# Varying a minibinder against ribosome-binding factor A

The target is ribosome-binding factor A from Chlamydiota.

Target sequence: MKDKRVKRLNSLLREVISEVLQKDVKNPHIVKLTTITDVEMTADGRYAKVFITVIGTKEEEKDTLDALNQAAGFISVNAAKKVVLRYFPTLEFKLDTSLEKHMKIDKILTNIKKEKEKEKQKKSSDEPDE

Starting binder: SERLRLFYYRIVKGLFDAYAEKTRDPRFIRELERYRRSLRGASIEWMRKLLFIFVRLFGDDFIDFALEYVKEALRQ

The predicted pose of the binder on its target:
């Protein structure tokens, strides 16, 4: 019961914070395709870690993270308007570091590359007419 | 190269479209729409990050589907 409520609250927070980020935050240092991948609220509901993935350079990633943390208060105020909570948590934005090693995703990309190399070798054989 | 990128694009777009059609999950479809315009010109690293995002949001059901989809697509 308690675990299901925490999961629902984390999912709700992800959705509302994402909406605020997309609609209400106008900061050129925040990469447009920044995605909240997870929210982890503390048991007392006073704090939430907000994990993000940024599609951009390492510099853009750092700038986005810094800008989000500087705007955390603004994001909280606007997100709080969209939910019914006794206390809206204090937000801390963090990079989702699980991207660095993801074996299944890397397997997908490697398989696609290998097939393209086979197709290239087949086409570069000298008989286009078969 | 551009030919390699377009090959990746075709397969990655296909897998997202196939999962959307299979599941008919409105949250998946809505999230995918955020990225469609950018996907067409995307780098391979961009596509890797997109796959990561969707694995984080939609879990093992998505990544296991994607592995099988690519395996089947490459068999043909």
């Amino acid at each position: 019961m308690k675990d299901k409520r925490v999961k629902r609250l984390n999912s709700l927070l992800r959705e509302v914070i994402s909406e605020v980020l997309q609609k209400d935050v106008k900061n050129p240092h925040i990469v447009k395709l920044t995605t909240i991948t997870d929210v982890e609220m503390t048991a007392d509901g006073r704090y939430a870690k907000v994990f993000i993935t940024v599609i951009g350079t390492k510099e853009e990633e750092k700038d986005t993270l810094d800008a989000l943390n500087q705007a955390a208060g603004f994001i909280s105020v606007n997100a709080a308007k969209k939910v019914v909570l006794r206390y809206f948590p204090t937000l801390e934005f963090k990079l989702d570091t699980s991207l660095e090693k993801h074996m299944k995703i890397d397997k997908i990309l490697t398989n696609i590359k290998k097939e393209k190399e086979k197709e290239k070798q087949k086409k570069s054989s000298d008989e286009p007419d078969e | 190269s551009e030919r390699l990128r377009l090959f990746y694009y075709r397969i990655v777009k296909g897998l997202f479209d196939a999962y959307a059609e299979k599941t008919r999950d409105p949250r998946f479809i809505r999230e995918l729409e955020r990225y469609r315009r950018s996907l067409r010109g995307a780098s391979i690293e961009w596509m890797r990050k997109l796959l990561f995002i969707f694995v984080r949001l939609f879990g093992d059901d998505f990544i296991d589907f994607a592995l099988e989809y690519v395996k089947e697509a490459l068999r043909q």

All structures and binding changes here are computed predictions, not measurements.

## 1. R3E/I63L

Would R3E/I63L disrupt binding to the target? No, it is predicted to enhance binding. In the binder's first helix, Arg3 only grazes the target's Lys116, whereas Glu3 rests against it and forms a salt bridge. In helix 4, Leu63 keeps Ile63's contact with target Lys104 but loses Ile105. Pairing opposite charges plausibly helps, though the replacements are not tested separately. Both carry forward into the parent, meaning the best design so far.

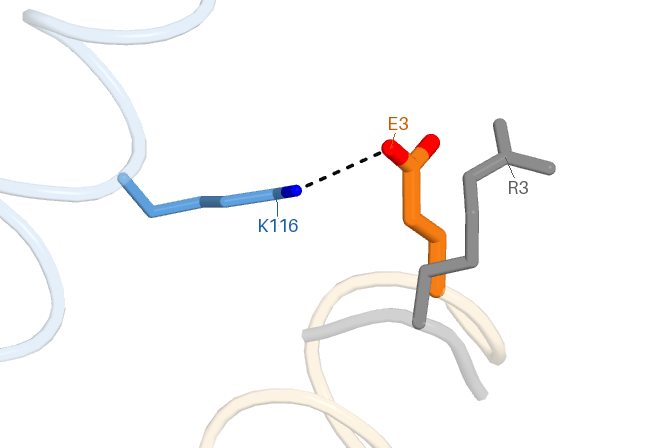
R3E beside target Lys116, with the old side chain in gray, the new one in orange and the target's residues in blue. Dashes in these pictures mark polar contacts in a single prediction; a bond that most other predictions lack is treated as absent in the text.

## 2. Y35I/F52E

What does Y35I/F52E do to affinity? Predicted affinity decreases, so the parent stays. Binder Tyr35, in helix 2, hydrogen-bonds to target Thr35, while Phe52, in helix 3, lies among target residues including Thr53, Asp96 and His102. The variant cannot be placed reliably on the target, so any explanation is tentative: isoleucine lacks the hydroxyl, and glutamate might be repelled by Asp96.

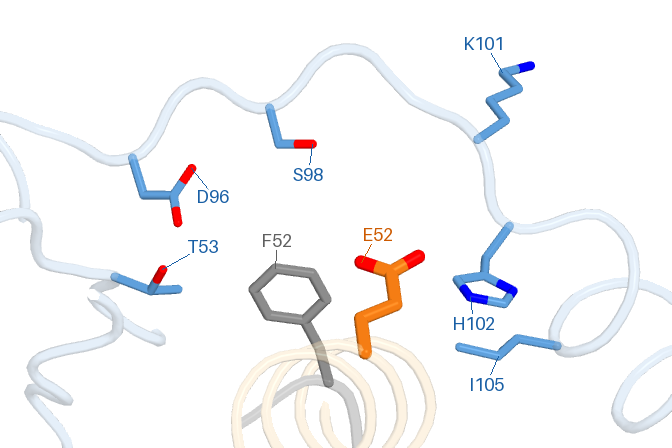
F52E with target Thr53, Asp96, Ser98, Lys101, His102 and Ile105.

## 3. R48K/L57F

Is R48K/L57F a stronger or weaker binder than the parent? Far weaker in the model, and it is dropped. In the parent's helix 3, Arg48 bonds with the target's His102 and Asp106, and Leu57 sits against target Arg14 and Thr37. Lysine may not reproduce arginine's bonds, and phenylalanine may be too bulky, but the modelled complex is too uncertain to tell.

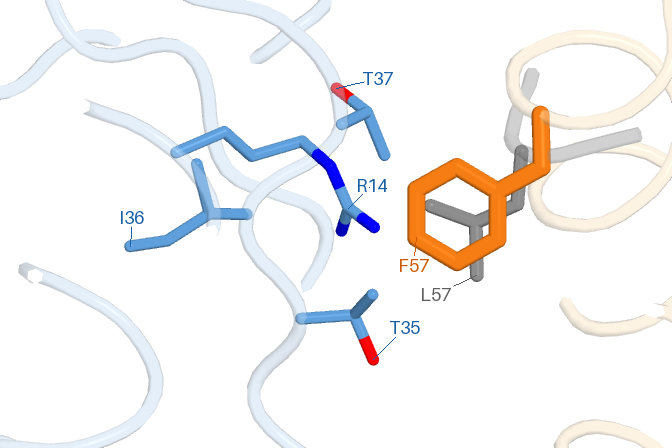
L57F with target Arg14, Thr35, Ile36 and Thr37.

## 4. L51I/F52K

Does L51I/F52K raise, lower or preserve binding? It lowers predicted binding, and the parent stands. Binder Ile51 keeps leucine's contact with target Ile105 and adds Leu109. Lys52 leaves most of the ring's partners to form salt bridges with target Glu100 and Asp106. These new charge pairs may be a poor trade for aromatic packing.

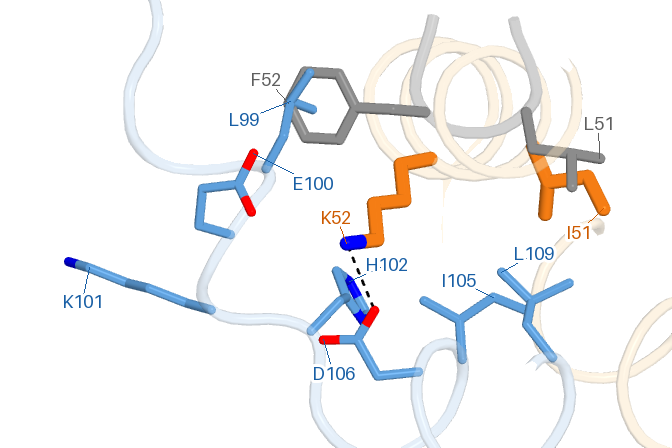
L51I/F52K with target residues including Glu100, Ile105, Asp106 and Leu109.

## 5. I11K/V55L

Would I11K/V55L disrupt binding? No, computed binding improves greatly, making this the new parent. In helix 1, Lys11 touches target Ile112 as Ile11 did, and adds a salt bridge to Glu115. Lysine seems suited to this spot, offering a nonpolar stem to one neighbor and a positive tip to the other. Binder Leu55 keeps valine's partners, target Lys101 and Ile105, and its share of the gain is unknown.

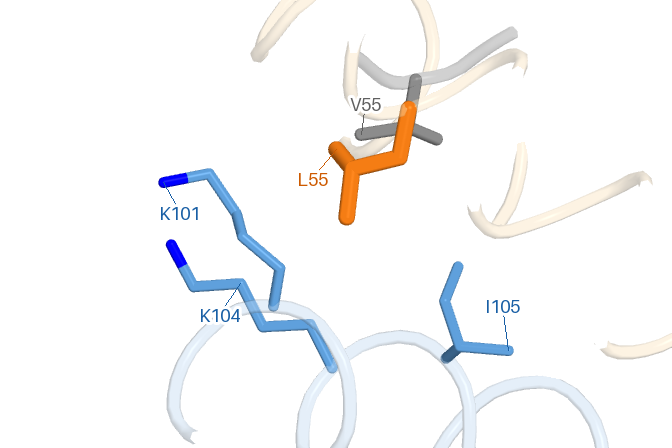
V55L with target Lys101, Lys104 and Ile105.

## 6. F52H/V70Y

How does F52H/V70Y affect affinity? Modelled affinity falls sharply, and neither replacement is kept. Binder His52 hydrogen-bonds to target Thr53 and Ser98 but gives up phenylalanine's contacts with Asp96 and Lys101. In helix 4, Tyr70 touches target Leu109 in place of Asn111. Binder Glu3 also switches from target Lys116 to Lys120, suggesting that the helices fit together differently.

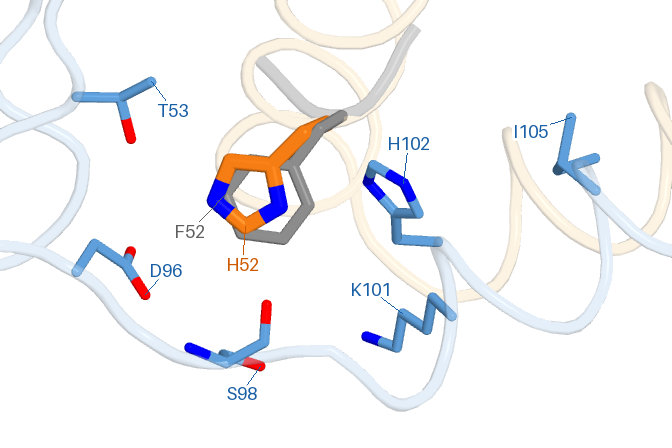
F52H with target Thr53, Asp96, Ser98, Lys101, His102 and Ile105.

## 7. R56H/R75W

Is R56H/R75W stronger or weaker than the parent? It is predicted to be much weaker and is set aside. Arg56, in binder helix 3, forms salt bridges with target Asp38 and Asp96. The shorter, mostly neutral histidine loses them and hydrogen-bonds to Thr37 and Lys101 instead, a likely cost. Binder Arg75 only brushes target Lys118, and Trp75 finds no lasting contact.

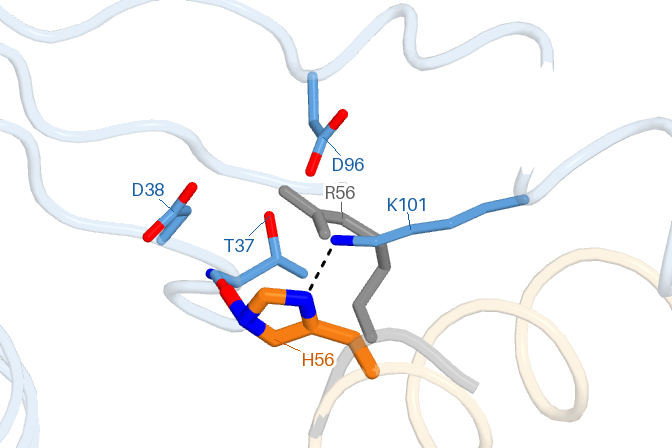
R56H with target Thr37, Asp38, Asp96 and Lys101.

## 8. F7H/F52L

Does F7H/F52L raise, lower or preserve binding? It lowers computed binding greatly, so the parent remains. In helix 1, His7 gains a hydrogen bond to the backbone of target Ile112 but loses Phe7's contact with Glu119. Binder Leu52 trades target Asp96 and Lys101 for Leu99 and Ile105. Both sites may prefer the broad, nonpolar face of phenylalanine.

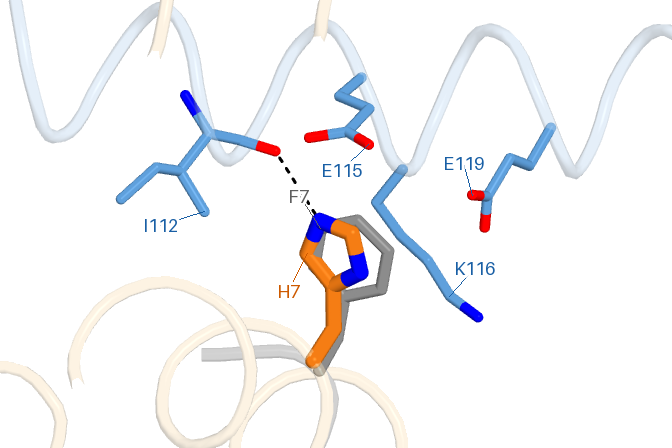
F7H with target Ile112, Glu115, Lys116 and Glu119.

## 9. F7L/K49T

What happens to affinity with F7L/K49T? It is expected to decrease, and the pair is discarded. Binder Leu7 still meets target Ile112 and Lys116 but no longer covers Glu115 and Glu119. In helix 3, Thr49 stays against target Ile55 without lysine's salt bridge to Glu61. Either loss could account for the decline.

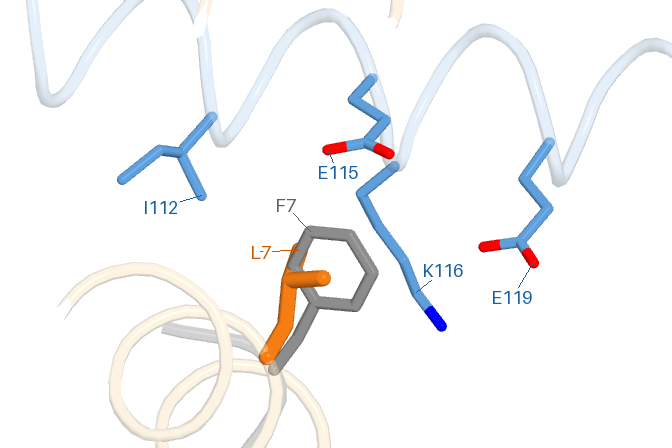
F7L with target Ile112, Glu115, Lys116 and Glu119.

## 10. K11G/F52P

Would K11G/F52P disrupt binding? Yes, severely according to the prediction, and the parent is unchanged. No trustworthy bound arrangement emerges. On general grounds, glycine removes the side chain that reaches target Ile112 and Glu115, while proline takes away the aromatic ring and probably distorts the binder's third helix.

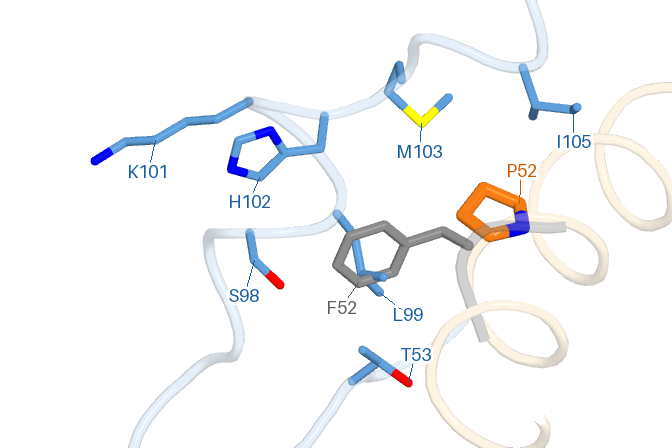
F52P with target residues including Thr53, Ser98, Lys101 and His102.

## 11. E31Q/R56Q

How does affinity respond to E31Q/R56Q? It decreases in the model, so this step is not kept. Binder position 31, in helix 2, only skims target Thr35 with either side chain. Gln56 hydrogen-bonds to target Asp96 and Lys101 but lacks arginine's salt bridges. As with histidine, neutral hydrogen bonds seem an inadequate substitute, even though they remove a positive charge from beside Lys101.

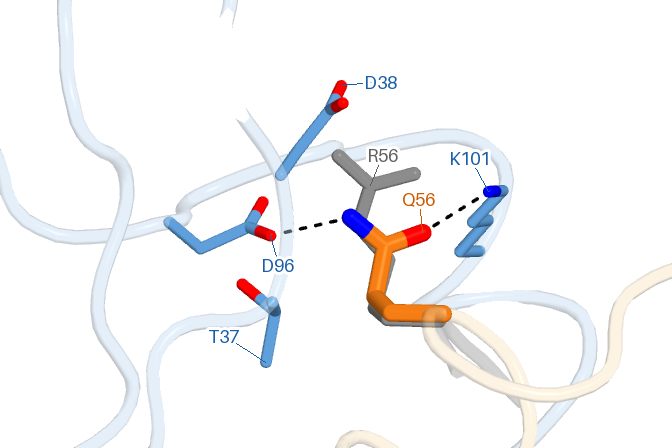
R56Q with target Thr37, Asp38, Asp96 and Lys101.

## 12. K11Y/L74Y

Is K11Y/L74Y a stronger or weaker binder than the parent? Weaker, by prediction, and it goes no further. Binder Tyr11 keeps target Ile112 but loses the salt bridge to Glu115. In helix 4, Tyr74 leans toward target Lys118 and gives up leucine's contacts with Asn111 and Lys114. The added bulk apparently does not repay those losses.

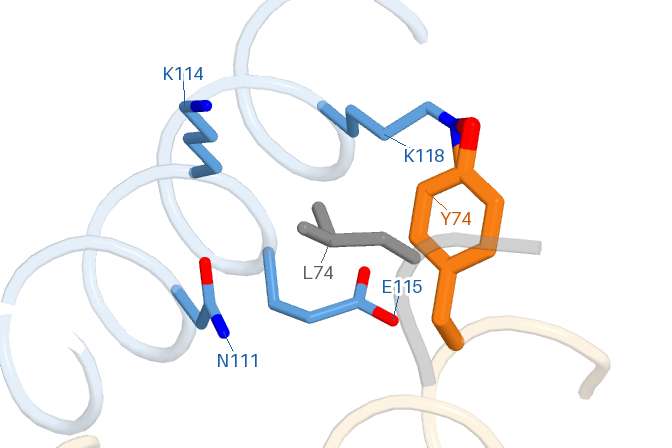
L74Y with target Asn111, Lys114, Glu115 and Lys118.

## 13. K11H/A73F

Does K11H/A73F raise, lower or preserve binding? It lowers modelled binding, leaving the parent in place. Binder His11 touches only Ile112 on the target. In helix 4, Phe73 presses against target Glu115, which alanine hardly reaches in this parent. That glutamate may be better served by a positive partner than by a nearby ring.

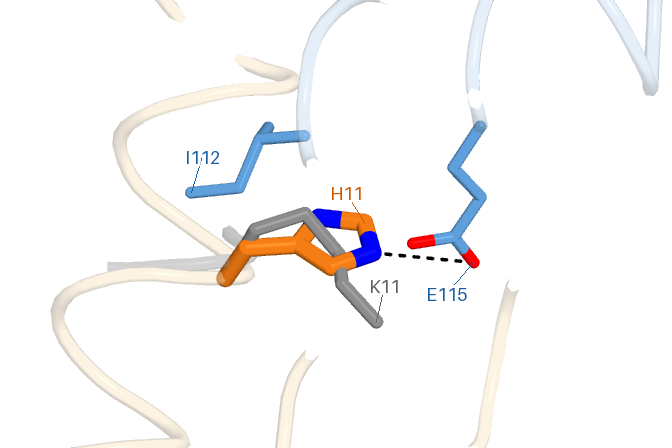
K11H with target Ile112 and Glu115.

## 14. L51V/Q76R

Would L51V/Q76R disrupt binding? Yes, predicted binding drops steeply, and the parent is retained. Binder Leu51 nestles against target Ile105 and Leu109, whereas the shorter valine scarcely reaches that helix. At the binder's tip, Gln76 and Arg76 both just graze target Lys118. Lost hydrophobic packing is the likelier cause, though this step does not isolate it.

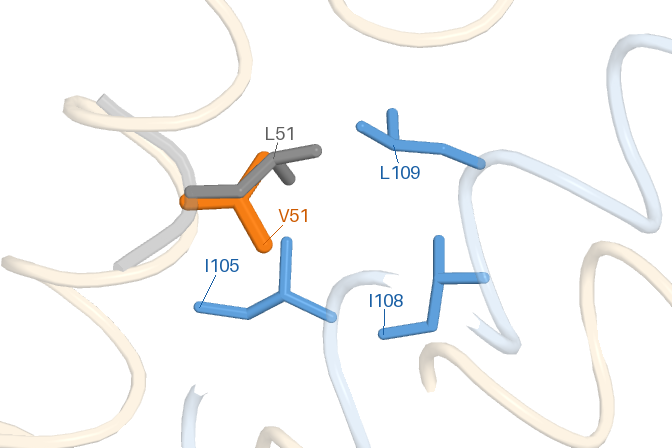
L51V with target Ile105, Ile108 and Leu109.

## 15. Y8I/L55V

What does Y8I/L55V do to affinity? Computed affinity increases, and this variant becomes the parent. In helix 1, Ile8 keeps target Ile112 and Lys113 but loses tyrosine's packing and backbone hydrogen bond with Leu109. Binder position 55 returns to valine with the same partners. Elsewhere, target Lys101 parts from binder Arg56 and forms a salt bridge with binder Asp60. That better charge pairing may help, since contacts at the edited positions do not explain the gain.

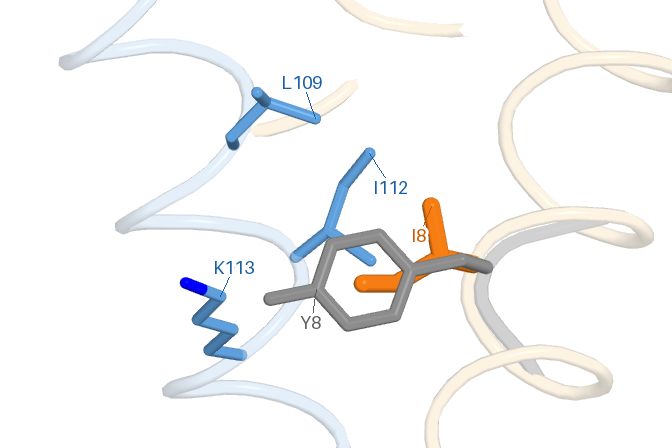
Y8I with target Leu109, Ile112 and Lys113.

## 16. K11I/F52L

Is K11I/F52L stronger or weaker than this parent? Far weaker in the prediction, so neither replacement stays. Returning to Ile11 removes the salt bridge with target Glu115. Binder Leu52 holds on to target Lys101 and His102 but loses Thr53, Asp96 and Ser98. The binder probably loosens its grip at both sites.

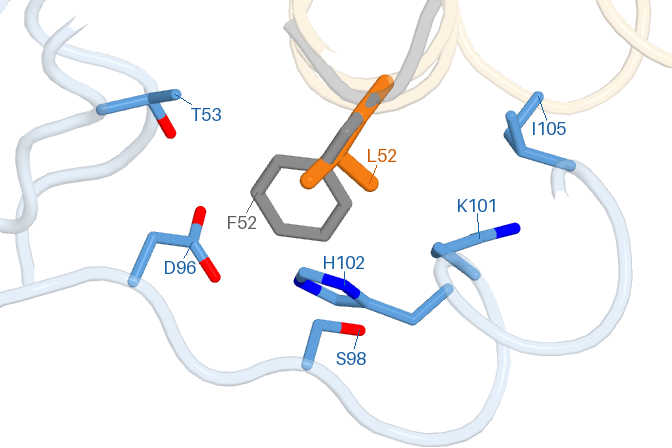
F52L with target Thr53, Asp96, Ser98, Lys101, His102 and Ile105.

## 17. L51M/R56Q

Does L51M/R56Q raise, lower or preserve binding? It lowers expected binding greatly and is not adopted. Binder Met51 keeps leucine's partners, target Ile105 and Leu109. Gln56 again exchanges salt bridges for hydrogen bonds, and binder Asp60 loses its bridge to target Lys101. The drop exceeds that in step 11, but both the parent and the accompanying replacement differ, so methionine cannot be singled out.

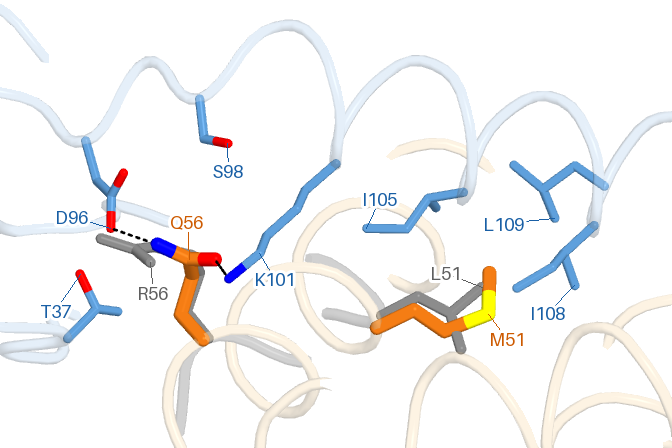
L51M/R56Q with target residues including Thr37, Asp96, Lys101, Ile105 and Leu109.

## What the predictions favor

The best design comes from step 15. It carries R3E/Y8I/I11K/I63L and is predicted to bind far better than the start.

Final sequence: SEELRLFIYRKVKGLFDAYAEKTRDPRFIRELERYRRSLRGASIEWMRKLLFIFVRLFGDDFLDFALEYVKEALRQ

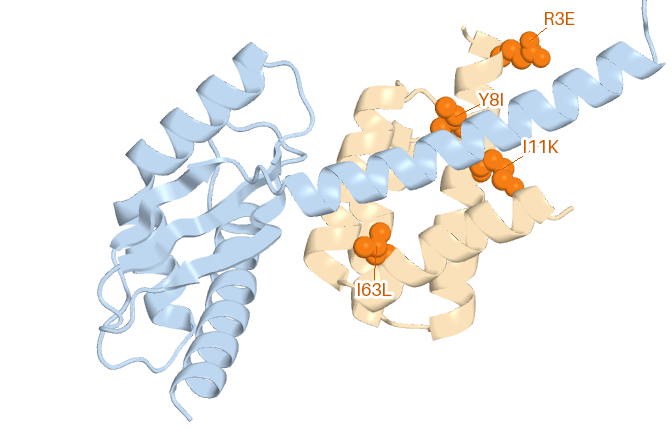
The final complex, with the target in pale blue, the binder in pale orange and side chains that differ from the start as orange spheres.

In binder helix 3, the predictions favor phenylalanine at 52, spanning target Thr53, Asp96 and His102, and arginine at 56, facing Asp38 and Asp96. Every variant that changes either fares worse, although always alongside another replacement. Leucine at 51 suits the target's nonpolar Ile105 and Leu109, while binder Arg48 and Lys49 pair with target Asp106 and Glu61. In helix 2, Tyr35 supplies a hydrogen bond to target Thr35.

Along the target's helix from Ile108 to Glu119, the predictions favor nonpolar packing edged with complementary charges. Binder Phe7, Ile8 and Val70 gather around target Ile112, with binder Leu74 alongside. Binder Lys11 offers a positive charge to target Glu115, and Glu3 a negative one to target Lys116.

The modelled results argue against trading these salt bridges for neutral hydrogen bonds, shortening the side chains at binder positions 7 and 51, or making 52 smaller or polar. They also give no support to bulky rings at 57, 70, 73 or 74, or to glycine and proline within the binding helices.